Scientist: Which surface of the target, a DUF1722 domain-containing protein from Paenibacillus, does this 74-residue minibinder cover?
The target sequence is MNKHDNPSQRHKLSDIRRSTEQLWAGVKYDIMARGYRYYKEITTQFGQAESLADYEQIRVALSDIQHRIPYSQAGLRTSMQHMWGYVSKKVSQEERAHYEALTQGWQHIPYREAHYSASYLPEAFLPVVQWLALIADQYKVSYLQNTFKYGFLGRTSR
The starting binder is MSYVENLFKALGLDPDDEDAVFYEEELFGDYGDELEAEGVTTKAQLIAFLRRRIAAGDPEAYMLRRVIEFLEAQ

Co-folded model of the target and the binder:
């Protein structure tokens, strides 16, 4: 059956599911950066979703997390590791060394001394996020380009 | 070109199909290295890989099921 042949109400549910999954792909790493448990809460909701209302609830949950839940150091480290996986085989040896230099010392940042916000990245993570956004553009990694379009809004450059 | 991008191309998936592009990108970042290490080159091998990840409790199991459904519909 051709995807351009969508006159029925089953195709309406399929369209909303698809658009909600695409939204999730764009915000997944921003939400993970706030805590792995929030990432798991959303994936559990997707696994249980059957109706239009279920997908609307997921959209509400995504927006709520992004507006209320501060970034966390553990979440940012985990999220950065996943995002790095999108480019780590594409970058030059010099660029890999630069990533390592930008992430040097993360393992020594005390959790209690970091200033975290729902709206802005902590200063310790701003340089590597800004750099990854440039690398995503340079290597045309659309998944990460979308990640930085819909998440990490406290970043000062694009 | 990534391993997954080359795999999808070899499977005859249309690069202008929005679902094919989306699923290729979903698999690339988190599964690309493992798919390459296991030498996954066929549709059957890919589906078997995805089913093993689902059985192991992958948190993205819902997405992996969507990819299987997509591949089986091709």
């Amino acid at each position: 059956m051709n995807k351009h042949d969508n006159p029925s109400q089953r195709h309406k549910l399929s369209d909303i599911r698809r658009s909600t999954e695409q939204l999730w792909a764009g915000v997944k790493y921003d939400i993970m950066a706030r805590g792995y448990r929030y990432y798991k809460e959303i994936t559990t909701q997707f696994g249980q979703a059957e109706s239009l209302a279920d997908y609307e609830q997921i959209r509400v949950a995504l927006s709520d997390i992004q507006h209320r839940i501060p970034y966390s150091q553990a979440g940012l480290r985990t999220s950065m590791q996943h995002m790095w996986g999108y480019v780590s085989k594409k970058v030059s040896q010099e660029e890999r060394a630069h990533y390592e230099a930008l992430t040097q010392g993360w393992q020594h940042i005390p959790y209690r001394e970091a200033h975290y916000s729902a709206s802005y990245l902590p200063e310790a993570f701003l340089p590597v996020v800004q750099w990854l956004a440039l690398i995503a553009d340079q290597y045309k990694v659309s998944y990460l380009q979308n990640t930085f379009k819909y998440g990490f809004l406290g970043r000062t450059s694009r | 070109m990534s391993y997954v991008e080359n795999l999808f191309k070899a499977l005859g998936l249309d690069p202008d199909d929005e679902d094919a592009v989306f699923y290729e990108e979903e698999l690339f970042g988190d599964y690309g290295d493992e798919l390459e290490a296991e030498g996954v080159t066929t549709k059957a091998q890919l589906i078997a890989f995805l089913r093993r990840r689902i059985a192991a409790g992958d948190p993205e199991a819902y997405m992996l099921r969507r990819v299987i459904e997509f591949l089986e519909a091709q």

Colleague: A helical surface rich in basic and aromatic side chains. Binder helix 2 runs past the target's R18, Q22, K28, Y86, K89 and Y143, while a loop and helix 4 cover its R17, E21, Y39 and F46. All the structures and binding outcomes here come from computation, not measurement.

Scientist: What happens with E18→D and Y62→E in the binder?

Colleague: Predicted binding is greatly reduced, with no reliable placement. E18 forms a salt bridge with the target's R18, and Y62 hydrogen-bonds to its W24 and lies against T43 and F46. Aspartate reaches less far and glutamate has no ring, so either could be responsible.

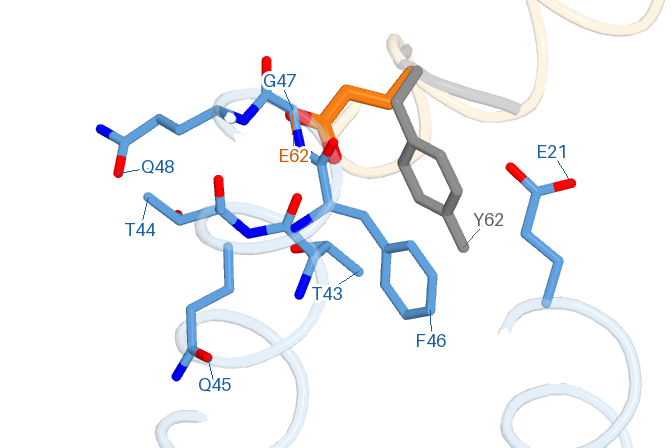
Y62→E laid onto the earlier pose near target E21, T43 and F46, with the old side chain gray, the new orange and target residues blue. Dashes in these pictures mark polar contacts in a single prediction; some don't hold up in repeat predictions, and the text doesn't count them.

Scientist: And E18→D with D17→A?

Colleague: That is predicted to weaken binding, again with an uncertain pose. Loop residue D17 has no lasting contact, so shortening E18 may be the cost, though D17 could matter indirectly.

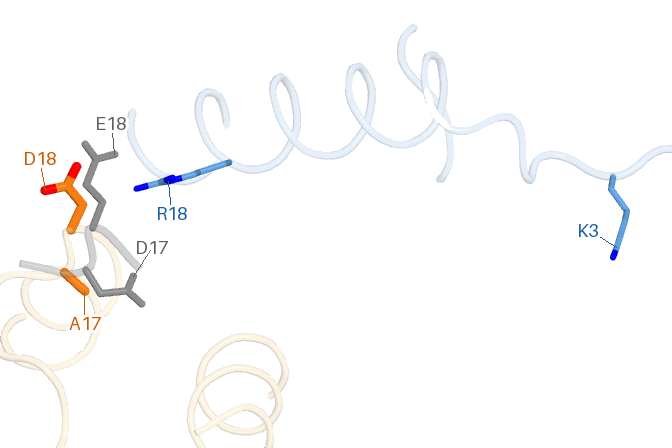
E18→D and D17→A with target K3 and R18.

Scientist: What about M1→D and E25→Q?

Colleague: Predicted binding is improved, making this the running best. Position 1 stays off the target. In helix 2, Q25 hydrogen-bonds to target S142 and rests on Y143 just as glutamate does, so those contacts apparently need no charge. They don't explain the gain.

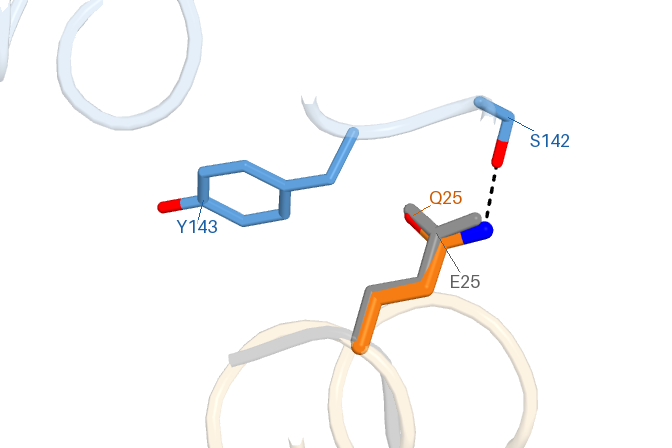
E25→Q with target S142 and Y143.

Scientist: How do E26→D and R66→K fare on that background?

Colleague: They are predicted to be very harmful, and no dependable pose emerges. E26 pairs with target K28 and hydrogen-bonds to Y143. R66, in helix 4, pairs with target E21 and lies against R17 despite their like charges. Both changes preserve charge, which suggests that reach or shape matters at one or both sites.

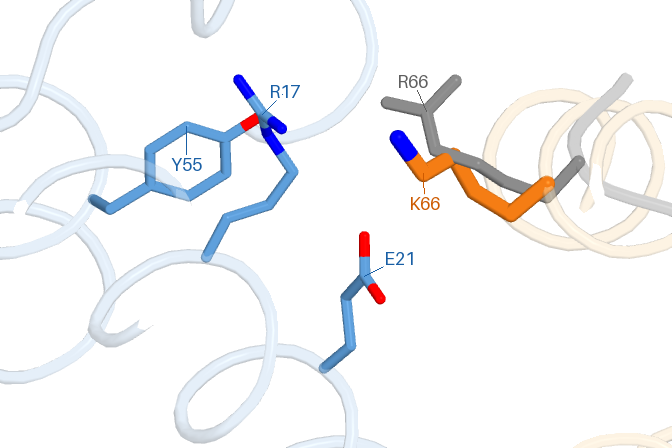
R66→K with target R17, E21 and Y55.

Scientist: Suppose we take Y23→W and F28→Q?

Colleague: The pair is predicted to strengthen binding and joins the running best. W23's larger ring reaches target E21, where tyrosine has no steady contact, while Q28 gives up phenylalanine's packing on target Y86. Binder Y62 also trades the target's W24 and T43 for E21 and G47. Closer packing around E21 may outweigh the loss, but neither change is isolated.

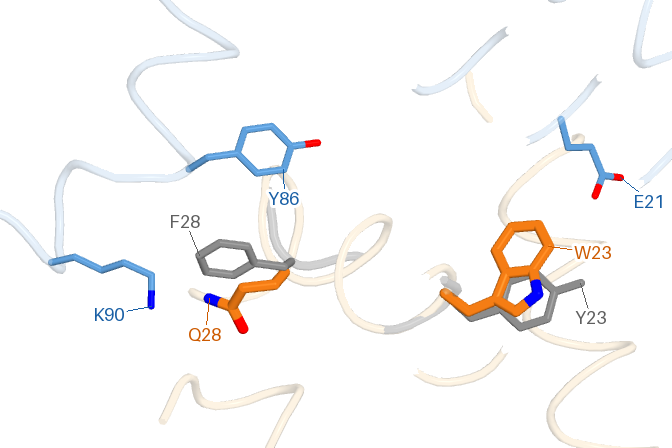
F28→Q and Y23→W with target E21, Y86 and K90.

Scientist: And E36→Q with R66→Y?

Colleague: Predicted binding is sharply reduced, and the placement is unreliable. E36 only grazes target K89 in the running best, so R66 seems the likelier cause: tyrosine cannot replace its salt bridge to target E21.

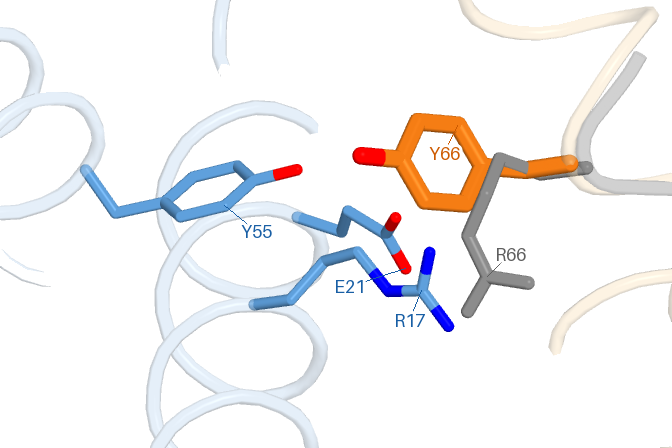
R66→Y laid onto the earlier pose, with target R17, E21 and Y55.

Scientist: What does P59→V do alone?

Colleague: It is predicted to be helpful, and is carried forward. In the loop before helix 4, proline touches only target Y39. Valine keeps that, adds K40 and makes a backbone hydrogen bond with T43. Its branched side chain and freed backbone NH may let the loop sit more snugly.

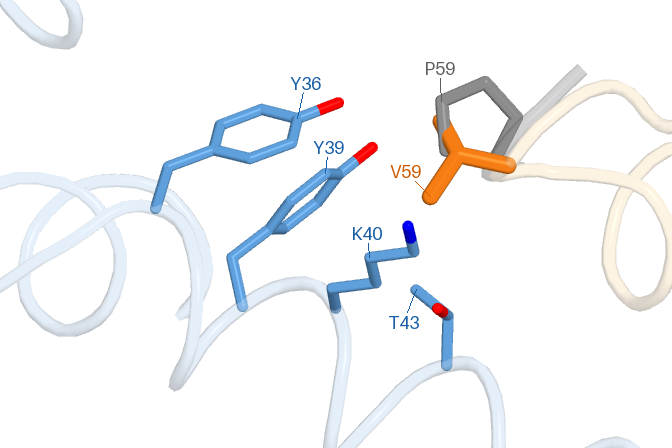
P59→V with target Y36, Y39, K40 and T43.

Scientist: How about E36→S, E60→D and R66→K?

Colleague: They are predicted to weaken binding severely, and the binder adopts a different pose. Loop residue E60 pairs with target K28 and hydrogen-bonds to Y39, whereas D60 pairs with K40 instead. Neither S36 nor K66 holds a contact. The longer glutamate and arginine may be what fixes the original arrangement.

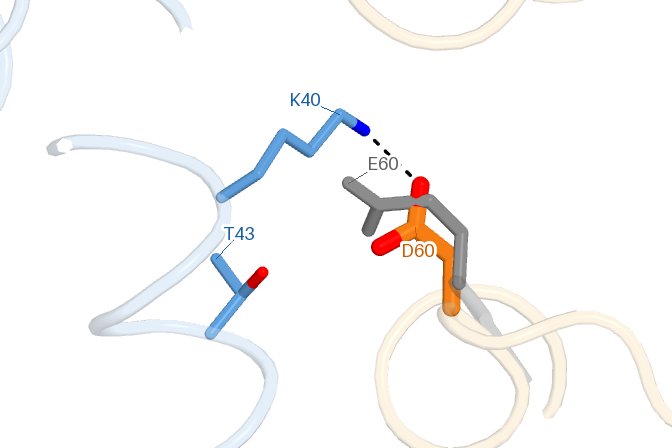
E60→D with the old binder laid onto the new pose, beside target K40 and T43.

Scientist: What comes of D19→E, F22→Q and E69→R?

Colleague: A large reduction in predicted binding. E19 touches target R18 without aspartate's salt bridge. Binder position 22 leaves the target's E21, Q22 and A25 for Y143. R69 loses glutamate's bridge to target R17, which would repel it. New contacts elsewhere, including binder E5 with target K90, apparently cannot compensate.

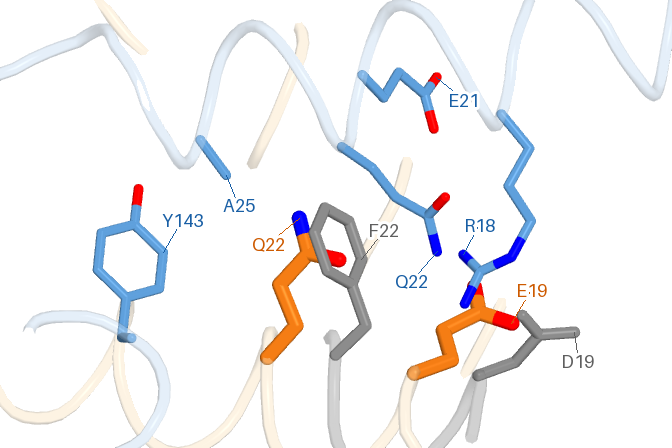
F22→Q and D19→E with target R18, E21, Q22, A25 and Y143.

Scientist: And F22→A with D33→N?

Colleague: These are predicted to be very harmful, and the pose shifts. A22 touches target Y143 instead of phenylalanine's patch, and binder W23 loses target E21. Neutral N33 merely brushes target K89, where aspartate forms a salt bridge. Lost bulk and lost charge could both contribute.

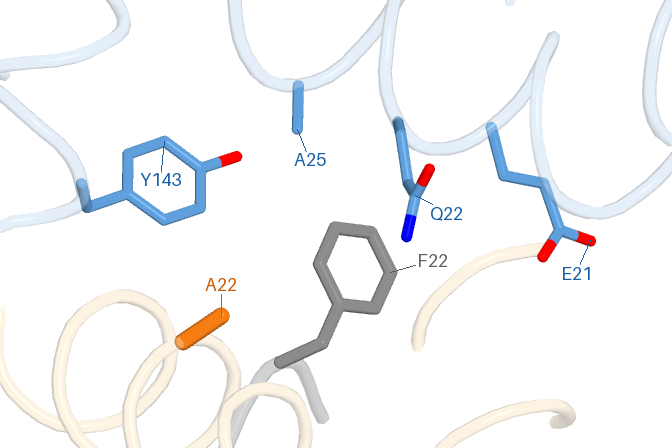
F22→A with target E21, Q22, A25 and Y143.

Scientist: What about D19→G and R66→I?

Colleague: Predicted binding is much reduced, with no trustworthy pose. Each removes a charged partner, for target R18 and E21 respectively, and glycine may also loosen helix 2.

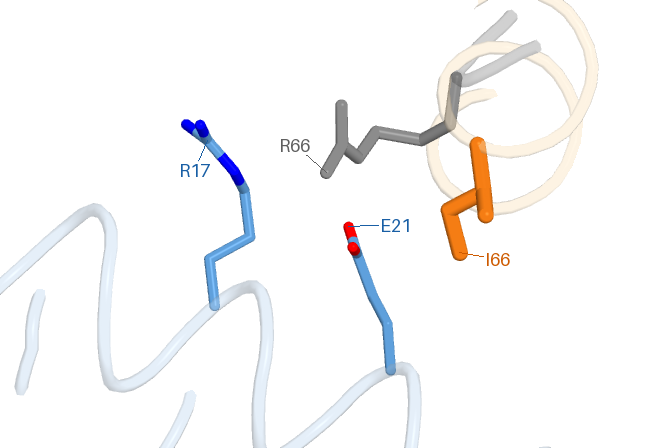
R66→I with target R17 and E21.

Scientist: How does the variant with E26→K, E36→G and Y62→E do?

Colleague: It is predicted to weaken binding greatly, and its placement is uncertain. In the existing pose, K26 would face the target's positive K28, while E62 would put an acid beside target E21 and remove the ring against F46. Those mismatches seem more serious than losing E36's marginal contact.

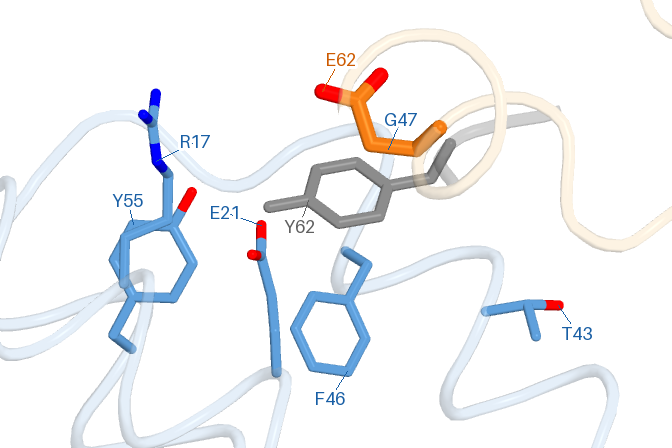
Y62→E with target R17, E21, F46 and G47.

Scientist: And F49→W by itself?

Colleague: Predicted binding is essentially unchanged, so the running best stays. This position is in helix 3, and neither ring engages the target.

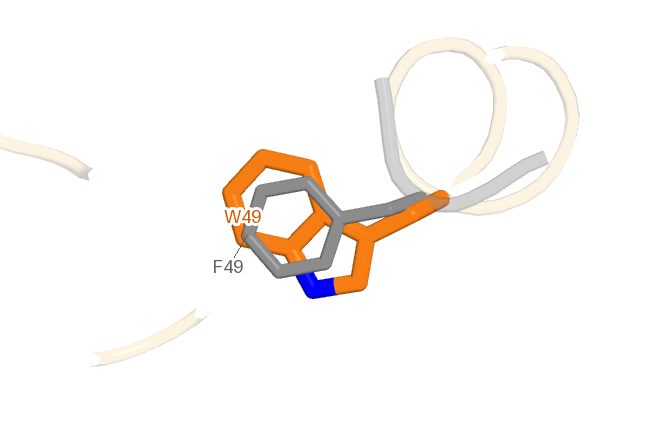
F49→W, with no target residue near enough to draw.

Scientist: What about E69→V?

Colleague: It is predicted to weaken binding. Valine cannot make this helix 4 glutamate's salt bridge to target R17. As the sole change, it argues directly for an acid here, perhaps partly to offset the positive charge of binder R66 nearby.

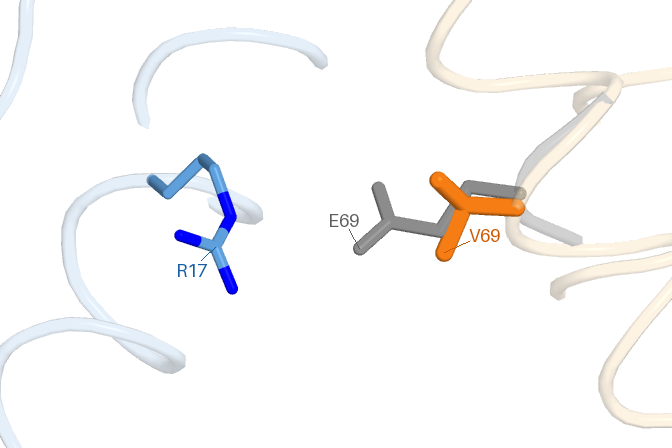
E69→V with target R17.

Scientist: What follows from Q25→D and E26→F?

Colleague: Predicted binding is heavily reduced. D25 keeps the contacts with target S142 and Y143, even adding a hydrogen bond to Y143's backbone. F26 still lies on Y143, but loses the hydrogen bond to it and the bridge to target K28. Binder F22 and W23 also slip off target E21. Packing alone seems a poor substitute for E26's polar contacts.

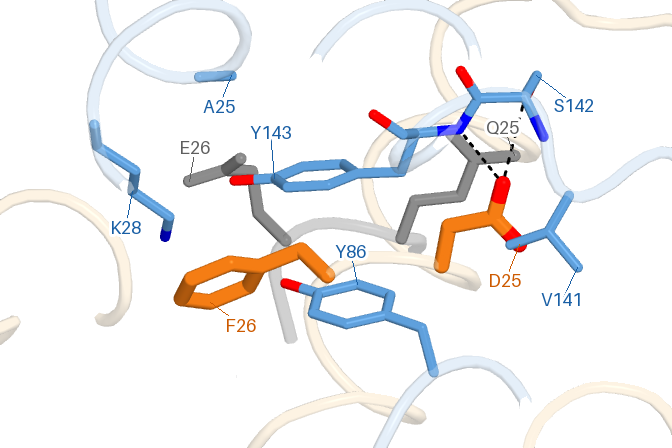
Q25→D and E26→F with target K28, S142 and Y143.

Scientist: And Q25→W, E60→Y and R66→D?

Colleague: They are predicted to be very harmful, leaving no credible pose. Tryptophan may crowd target S142, tyrosine cannot form E60's salt bridge with target K28, and D66 would face the acidic target E21. Their effects can't be separated.

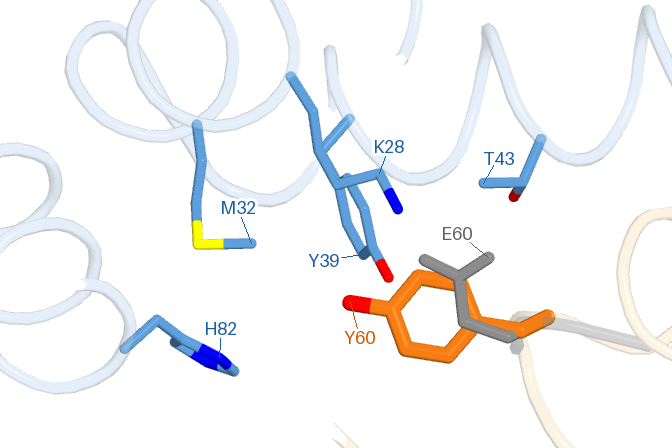
E60→Y laid onto the earlier pose, with target K28, Y39 and H82.

Scientist: How about S2→D, F22→L and F49→W?

Colleague: Predicted binding is improved, and all three enter the running best. Near the N-terminus, D2 forms a salt bridge with target K90, where serine has no steady contact. L22 keeps only target Q22 from phenylalanine's patch, and binder Q25 gains a backbone hydrogen bond with target Y86. W49 remains off the target and is predicted to be harmless alone. The new bridge is a plausible cause, though leucine may contribute.

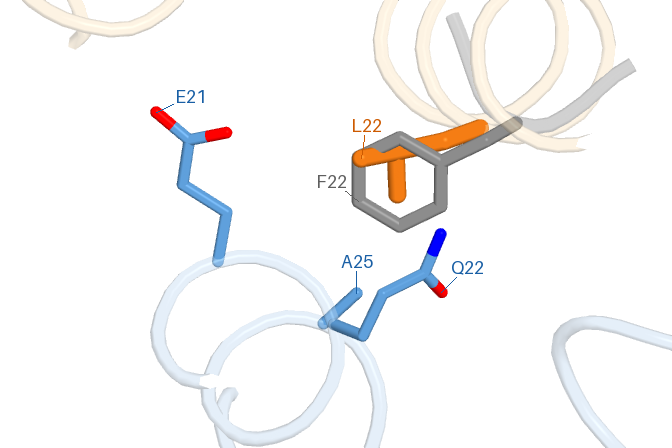
F22→L with target E21, Q22 and A25.

Scientist: Which design is best overall?

Colleague: That one, with a confidently modelled interface and much stronger predicted binding than the start. It carries M1→D, S2→D, F22→L, Y23→W, E25→Q, F28→Q, F49→W and P59→V.
Its sequence is DDYVENLFKALGLDPDDEDAVLWEQELQGDYGDELEAEGVTTKAQLIAWLRRRIAAGDVEAYMLRRVIEFLEAQ

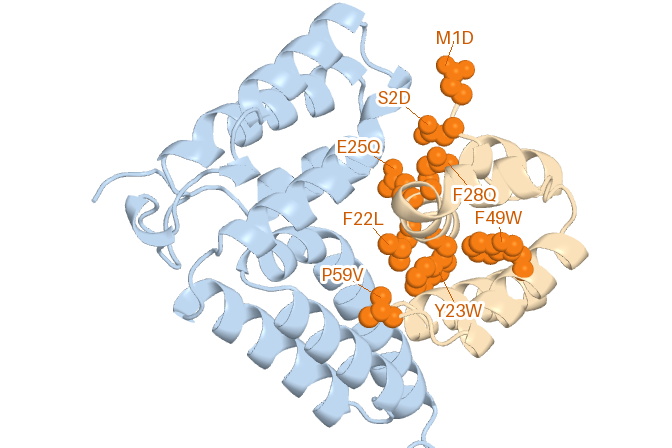
The final complex, target pale blue and binder pale orange, with side chains that differ from the start as orange spheres.

Scientist: So what does this target want from a binder?

Colleague: The predictions favor acids facing its basic residues: binder D2 for target K90, D19 for R18, E26 and E60 for K28, D33 and more marginally E36 for K89, and E69 for R17. Around the target's acidic E21, they favor binder R66, Y62 and W23. Elsewhere on the binder, they favor leucine or phenylalanine at 22, a hydrogen-bonding glutamine at 25, and valine at 59 against target Y39 and K40.

They disfavor shortening the glutamates at 26 and 60, removing the acid at 69, putting alanine or glutamine at 22, making 62 acidic, or replacing R66, even with lysine. Only the preferences at 59 and 69 rest on single changes; the rest are inferred from combinations and modelled contacts.